A surface made mostly of helices, rich in small nonpolar side chains and interrupted by a few charges, poses a double problem: a binder has to cover the hydrophobic patches while compensating the polar groups that it shields from water. The site studied here, on a nucleotidyltransferase domain-containing protein from Actinomycetes, was of this kind, and the binder was a nanobody. All structures and outcomes were computational predictions, untested by experiment.

Target sequence: MERRKARVAEAAALVERVTAWAAGQPATYGLLLVGSYARNTARPESDVDFVLLTTDPDHITVTAFGTPIRLQRWGDVLEHRFRTENGLEFELNTTDPAWARRAKTDPGTRRVVTDGARVLYDPTGDLADLLSALA

Starting nanobody: DVQLQESGGGSVQAGGSLTLSCTASGLDVDLSIMGWYRQAPGKERELIATIFSSGTAFYKDSVQGRFIITRDNTGDNTKSTVTLQMNRLKPEDTAVYYCNTERIFSGPETWGQGTRVTVSS

The predicted pose of the binder on its target:
């Protein structure tokens, strides 16, 4: 119980740091929280899952947030997995900005959003439009 | 339960300024994101600014540089006041403005009732 509260606070701080980082990048056009934290079903061992819309998915430098663990491609999404100094793991799933349109029609991608998602950074409005369309 | 109250709307001439205010109670301040949406006649509601509990803020491109969102978390960690300073207003900014809050990791959003802003040319 105490461990869960500490982990939630660590995850919240991570979310803000990743959001500030994303907003500072010229090639980023959106950031979405997904997965168990977006659904409020996270456990202490759960990772924090993000989707990052970027025109340069292969030029992501996130070493300031933790140690890289894994890089894995899933179709048009590139998963970057990291561990922070506190042992919290997170995934930055990078893809192109057109992902927001594909998420409206592709069943697997749509489920990522409909299972639970939260808009963190949305300078173009495309993520808010996506969540509204799938509500 | 979270409660929001907006104020500060009204009518101004193009080029003018308005300040909107939203008082929130019943929050978990450290885990809350607050923001402003707007809805112009005949259009969908759009997110225009967000602010974390730390005061870190983000804007839709169409208002970047003209609108400033700030947040004051005074008191007992259950209350916040969020202010939207709107400068160099254009007729296109005419809309009903809604304050919004949500926990980063849970739960439904809470919305204010809306406050109308009219910018005449």
């Amino acid at each position: 119980m105490e461990r869960r509260k500490a982990r939630v606070a660590e995850a919240a701080a991570l979310v803000e740091r990743v959001t500030a980082w994303a907003a500072g990048q010229p090639a980023t056009y959106g950031l979405l929280l997904v997965g168990s934290y977006a659904r409020n079903t996270a456990r202490p061992e759960s990772d924090v899952d993000f989707v990052l819309l970027t025109t340069d998915p292969d030029h992501i430098t996130v070493t300031a947030f933790g140690t890289p663990i894994r890089l894995q491609r899933w179709g048009d999404v590139l998963e970057h997995r990291f561990r922070t100094e506190n042992g919290l793991e997170f995934e930055l799933n990078t893809t192109d900005p057109a992902w927001a349109r594909r998420a409206k029609t592709d069943p697997g991608t749509r489920r990522v959003v409909t299972d639970g998602a939260r808009v963190l950074y949305d300078p173009t409005g495309d993520l808010a439009d996506l969540l509204s369309a799938l509500a | 339960d979270v409660q929001l109250q907006e104020s500060g709307g009204g009518s101004v001439q193009a080029g003018g300024s308005l300040t909107l205010s939203c008082t929130a109670s019943g929050l978990d301040v450290d885990l809350s994101i607050m923001g402003w949406y707007r809805q112009a006649p005949g259009k969908e509601r759009e997110l225009i600014a967000t602010i974390f509990s730390s005061g870190t803020a983000f804007y839709k491109d169409s208002v970047q540089g003209r609108f400033i969102i700030t947040r004051d978390n005074t008191g007992d960690n259950t209350k916040s006041t969020v202010t939207l300073q709107m400068n160099r207003l254009k007729p296109e900014d005419t809309a009903v403005y809604y304050c919004n809050t949500e926990r980063i990791f849970s739960g439904p959003e809470t919305w204010g009732q809306g406050t109308r802003v009219t910018v005449s040319s």

Residues were numbered sequentially along each chain, not by an antibody scheme. All mutations were in the nanobody, and each variant was compared with the parent sequence, the best design up to that point, which was replaced only where stated.

## Variant 1: L31M and F52L

The L31M and F52L variant was a far poorer predicted binder. L31 in CDR1 had rested against target V8, and F52 in CDR2 against target E16 and T19. Both replacements were hydrophobic, yet no reliable binding pose emerged, suggesting that shape mattered as well.

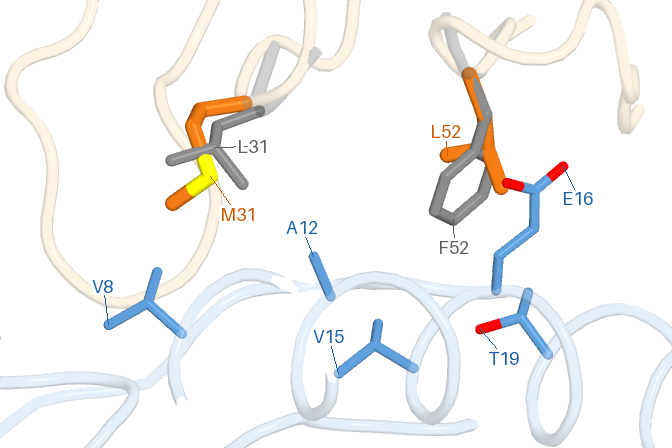
L31M and F52L overlaid on the parent pose near target V8, E16 and T19, with old side chains gray, new ones orange and target residues blue. Here and below, any dashes link polar atoms that lie close in one sampled model; the text counts only contacts that most of the models share.

## Variant 2: L31F and Y59G

With L31F and Y59G, the design ranked lower, and its placement became uncertain. A rigid ring may have fitted less well than leucine beside target V8. Y59 had only grazed target P123, but glycine could have loosened the nanobody backbone.

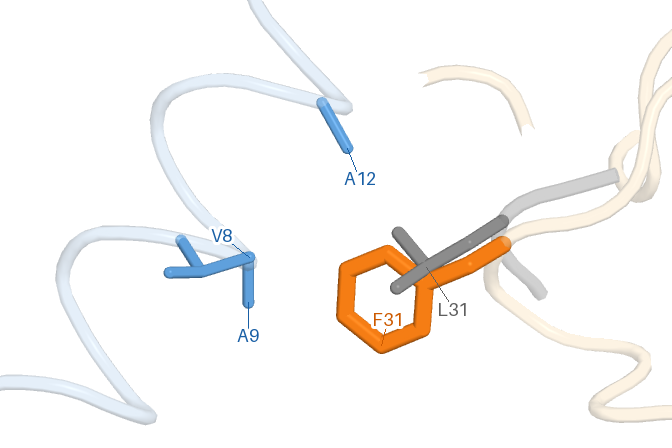
L31F beside target V8, A9 and A12.

## Variant 3: I33L and F105H

Combining I33L with F105H was expected to give a much weaker binder. Nanobody I33 had hardly reached target L120, whereas F105 in CDR3 had nestled among target V8, A11, A12, V15, L33 and Y37. A polar imidazole plausibly suited this hydrophobic pocket poorly, although the new contacts could not be assigned.

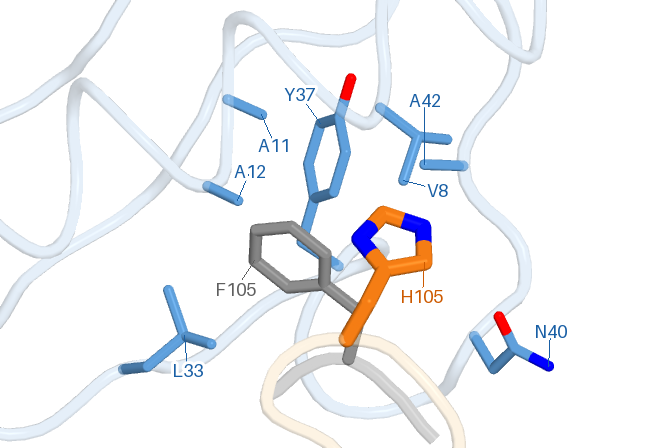
F105H overlaid on the parent pose among target V8, A11, L33 and Y37.

## Variant 4: R103T and F105K

R103T with F105K ranked far lower and gave no dependable pose. R103 had formed a backbone hydrogen bond to target R118, which threonine could in principle retain. The likelier liability was a lysine charge at the hydrophobic pocket.

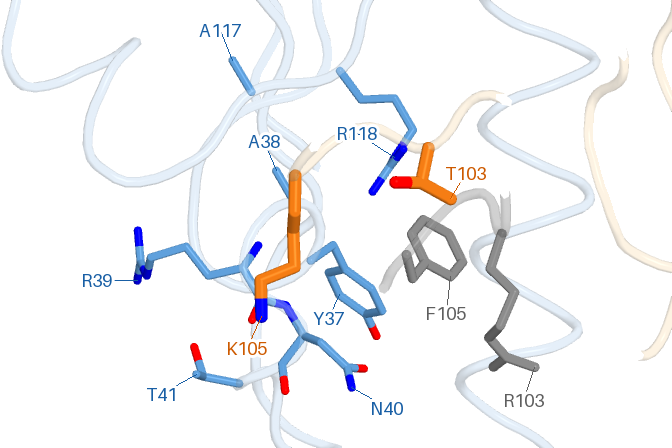
F105K and R103T overlaid on the parent pose near target Y37, N40 and R118.

## Variant 5: F58N and E102K

A much poorer predicted binder resulted from F58N and E102K. F58 had covered target T19, A20, A23 and Y121, and E102 had formed a salt bridge with target R118. Losing the ring, bringing two positive charges together, or both could explain why the model no longer placed the nanobody reliably.

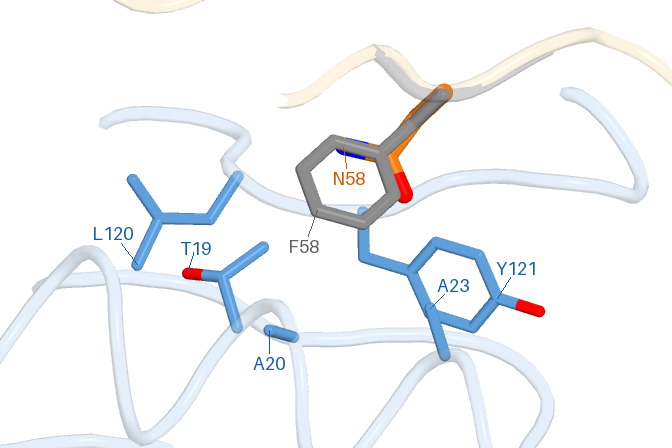
F58N overlaid on the parent pose near target T19, A20, A23 and Y121.

## Variant 6: F52S and Y59A

The pair F52S and Y59A was expected to bind more weakly, and the pose was unresolved. Two aromatic rings were removed, one lying against target E16 and T19 and the other skimming target P123. Serine and alanine were probably too small to replace them.

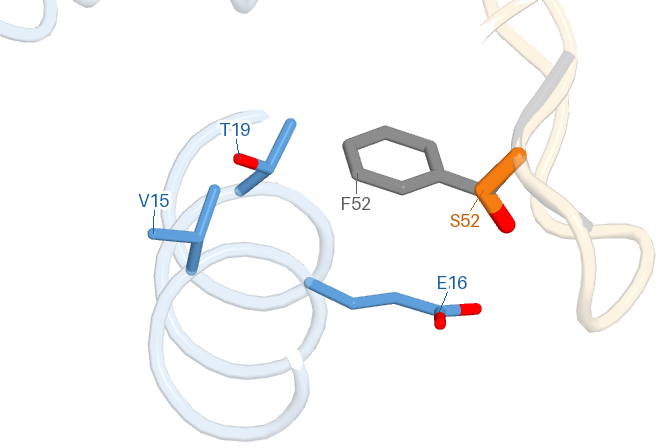
F52S overlaid on the parent pose near target V15, E16 and T19.

## Variant 7: F58L and G107S

F58L together with G107S ranked far below the parent sequence, without a trustworthy pose. Leucine may not have matched the broad face that F58 presented to target T19, A20, A23 and Y121. Alternatively, replacing G107, which only brushed target R118, may have restricted the CDR3 backbone.

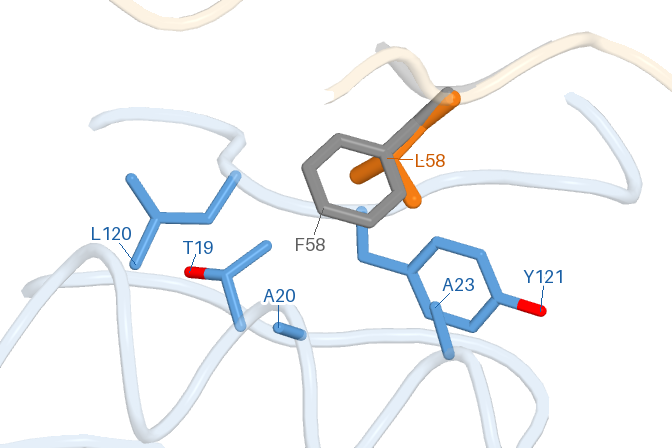
F58L overlaid on the parent pose near target T19, A23 and Y121.

## Variant 8: L31F and F58S

Introducing L31F and F58S gave a poorer predicted binder whose contacts were indeterminate. The side chain beside target V8 grew, while the ring against target T19, A20, A23 and Y121 became a small polar group. Either change could have disturbed packing.

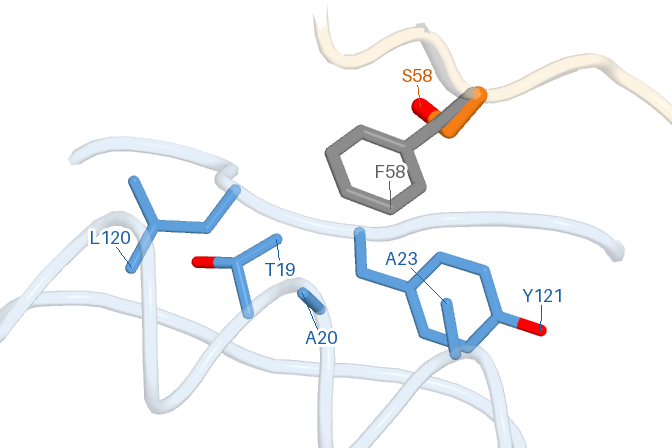
F58S overlaid on the parent pose near target T19, A20 and Y121.

## Variant 9: F52I and S106E

The variant carrying F52I and S106E was expected to be a far weaker binder. A branched side chain replaced the ring against target E16 and T19, and a carboxylate replaced the serine adjoining target N40. Without a credible pose, poor fit and misplaced charge could not be distinguished.

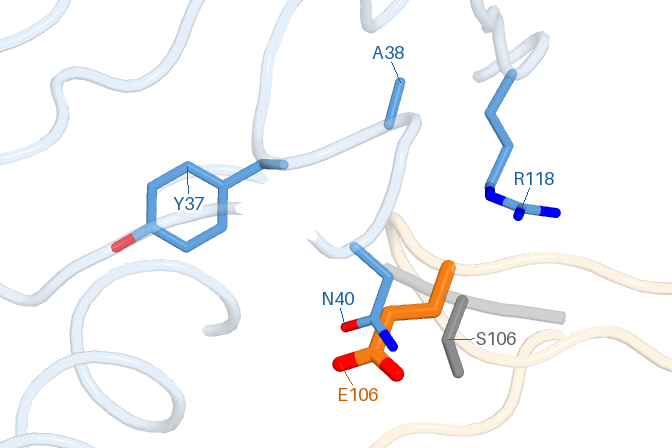
S106E overlaid on the parent pose near target Y37, N40 and R118.

## Variant 10: E102Q and F105A

E102Q with F105A ranked higher and became the parent sequence. Q102 lost the salt bridge and only skimmed target R118 and V119, while A105 reached just V8 and Y37 of the target pocket.

Elsewhere, framework E44 gained a hydrogen bond to target S132. I104 gained contact with target A12 but lost its backbone hydrogen bond to target R118, and S106 exchanged packing against target N40 for a backbone hydrogen bond. These gains may have offset the losses, but the contacts did not clearly explain the improvement.

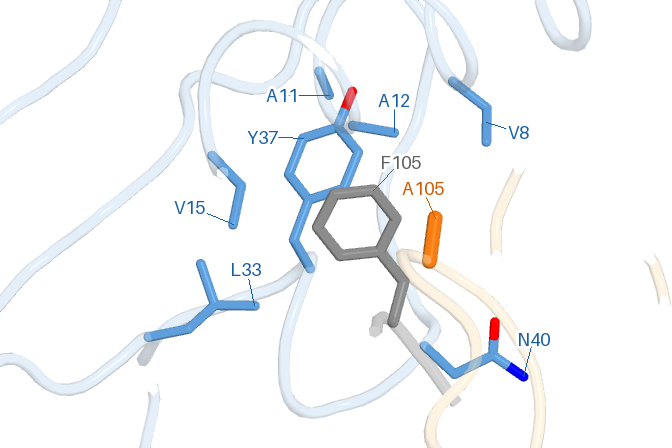
F105A among target V8, A12, V15, L33 and Y37.

## Variant 11: L31K and S54K

L31K and S54K produced a far poorer predicted binder with no settled pose. In the parent sequence, L31 lay against target V8 and A9, and S54 hydrogen-bonded to target E16. Lysine might have paired with that glutamate, but its length, or the charge introduced at nonpolar position 31, may have outweighed any benefit.

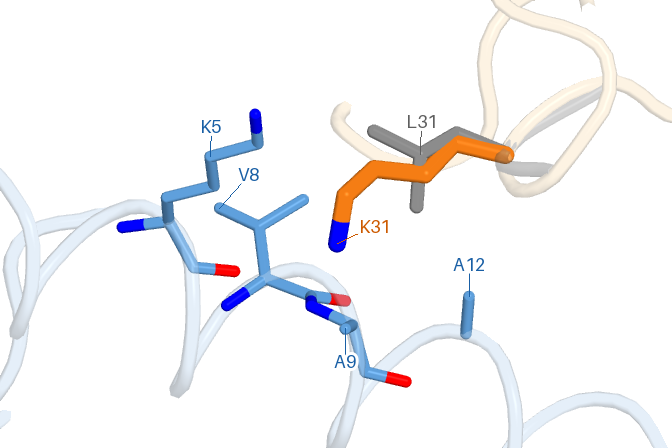
L31K overlaid on the parent pose near target K5, V8 and A9.

## Variant 12: S54L and A105F

With S54L and the reversion A105F, the design was expected to be a much stronger binder, and both mutations were carried forward. F105 again contacted target V8, A11, A12, V15, L33 and Y37. L54 lacked the serine hydroxyl but lay against target A13 and E16, bonding to the latter through its backbone.

The pose shifted, and S53, G55 and T56 also gained backbone hydrogen bonds to target E16, so that CDR2 cradled the glutamate. Backbone amides are good partners for a carboxylate, which may have helped alongside the refilled pocket, although neither mutation was tested alone. The framework hydrogen bonds from E44 to target S132 and from D61 to target P123 were lost, as was the contact of F58 with target A20.

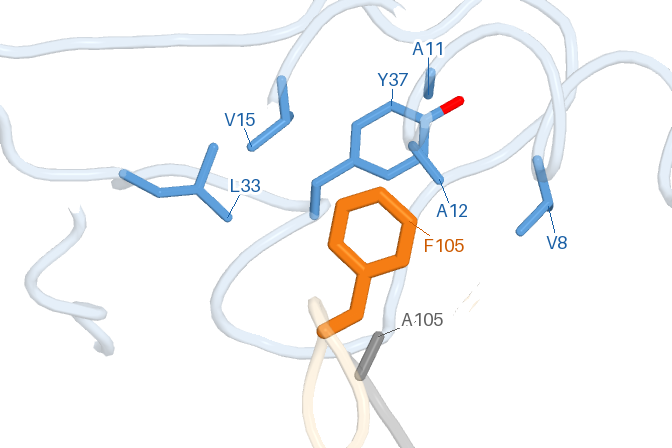
A105F among target V8, V15, L33 and Y37, with the previous binder overlaid on the new pose.

## Variant 13: L31P and I104D

The L31P and I104D variant ranked far lower and could not be placed with confidence. I104 had covered target A12 and V15 and made a backbone hydrogen bond to target R118. Aspartate would be costly to bury there, and proline may have distorted CDR1 beside target V8.

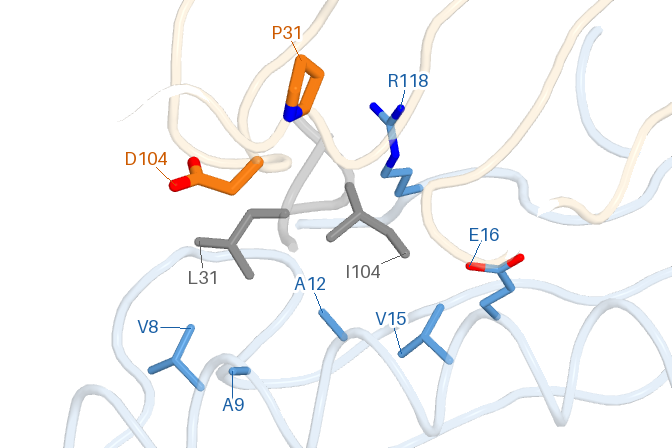
I104D and L31P overlaid on the parent pose near target V8, A12 and V15.

## Variant 14: L31M and F105D

Much weaker binding was predicted for L31M with F105D, and no reliable interface remained. Methionine was a mild change beside target V8, whereas aspartate brought a charge to the hydrophobic pocket occupied by F105, making it the more plausible cause.

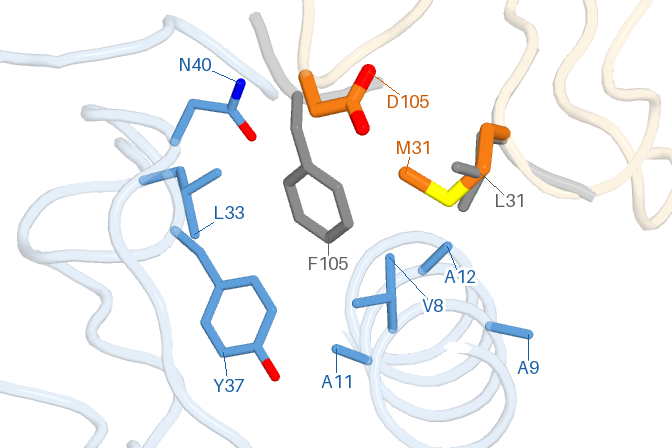
F105D and L31M overlaid on the parent pose near target V8, L33 and Y37.

## Variant 15: G55L and R103Y

G55L and R103Y made a far poorer predicted binder of uncertain orientation. Both original residues had made backbone hydrogen bonds, G55 to target E16 and R103 to target R118. Glycine permits turns that leucine disfavors, so the CDR2 cradle may have been deformed, although an effect of tyrosine was not excluded.

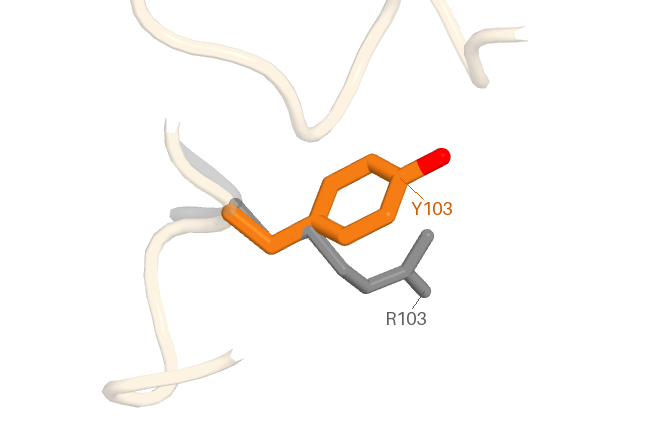
R103Y overlaid on the parent pose, with no target residue close enough to be drawn.

## Variant 16: L31W and F58R

The design ranked far lower with L31W and F58R, and its pose was doubtful. Tryptophan may have been too bulky beside target V8, while arginine put a charge where the ring had met target T19, A23 and Y121.

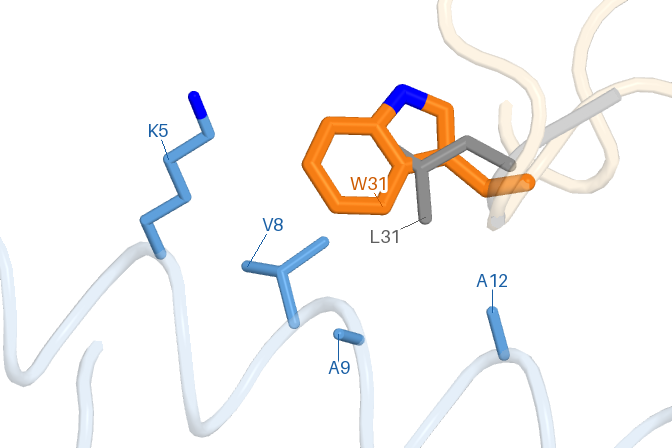
L31W beside target K5, V8, A9 and A12.

## Variant 17: Q102E and S106Q

The reversion Q102E combined with S106Q gave a better predicted binder, and both were kept. E102 turned a hydrogen bond with target R118 back into a salt bridge. Where S106 had only grazed target A38, R39 and N40, Q106 lay against R39 and made a backbone hydrogen bond to N40. F105 also gained contact with target N40. Charge pairing and the longer neutral side chain may both have contributed.

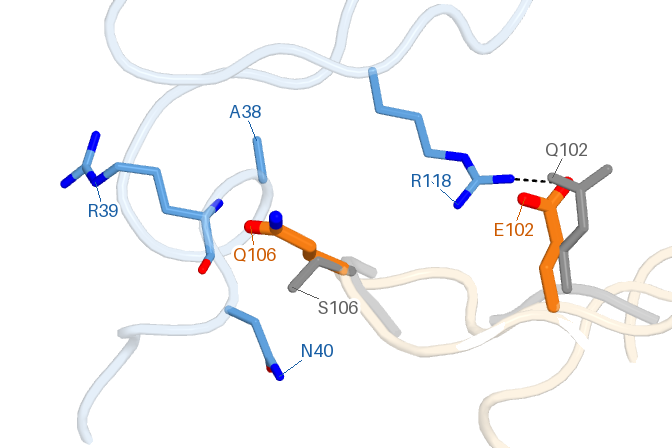
S106Q and Q102E beside target A38, R39, N40 and R118.

## The resulting interface

Variant 17 was the best design overall: DVQLQESGGGSVQAGGSLTLSCTASGLDVDLSIMGWYRQAPGKERELIATIFSLGTAFYKDSVQGRFIITRDNTGDNTKSTVTLQMNRLKPEDTAVYYCNTERIFQGPETWGQGTRVTVSS

It ranked far higher than the starting nanobody and had a confidently predicted interface, yet differed from it only by S54L and S106Q.

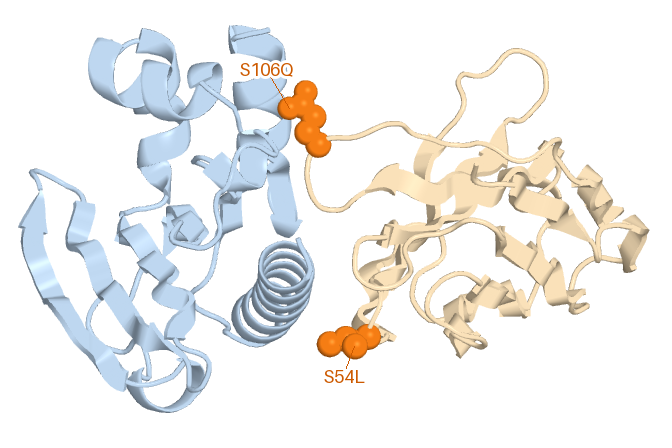
The final complex, with the target pale blue, the nanobody pale orange and the S54L and S106Q side chains as orange spheres.

The predictions favored hydrophobic coverage of the target's helical face: L31 against target V8, I104 against target A12 and V15, F52 against target E16 and T19, and F58 against target T19, A23 and Y121. Position 105 suited a nonpolar side chain, with phenylalanine filling the pocket between target V8, V15, L33 and Y37, although alanine was accommodated alongside E102Q.

Around the polar groups, the favored design held target E16 with the backbone of residues 53 to 56, including leucine at 54 and glycine at 55. It met target R118 with an acidic residue at 102 and the backbone of R103, and target R39 and N40 with a neutral glutamine at 106.

The predictions argued against charged or polar side chains at 31, 58, 104 and 105, against removing the rings at 52 and 58, and against replacing L31 or G55. Because mutations were made in pairs, these preferences for individual positions remained inferences.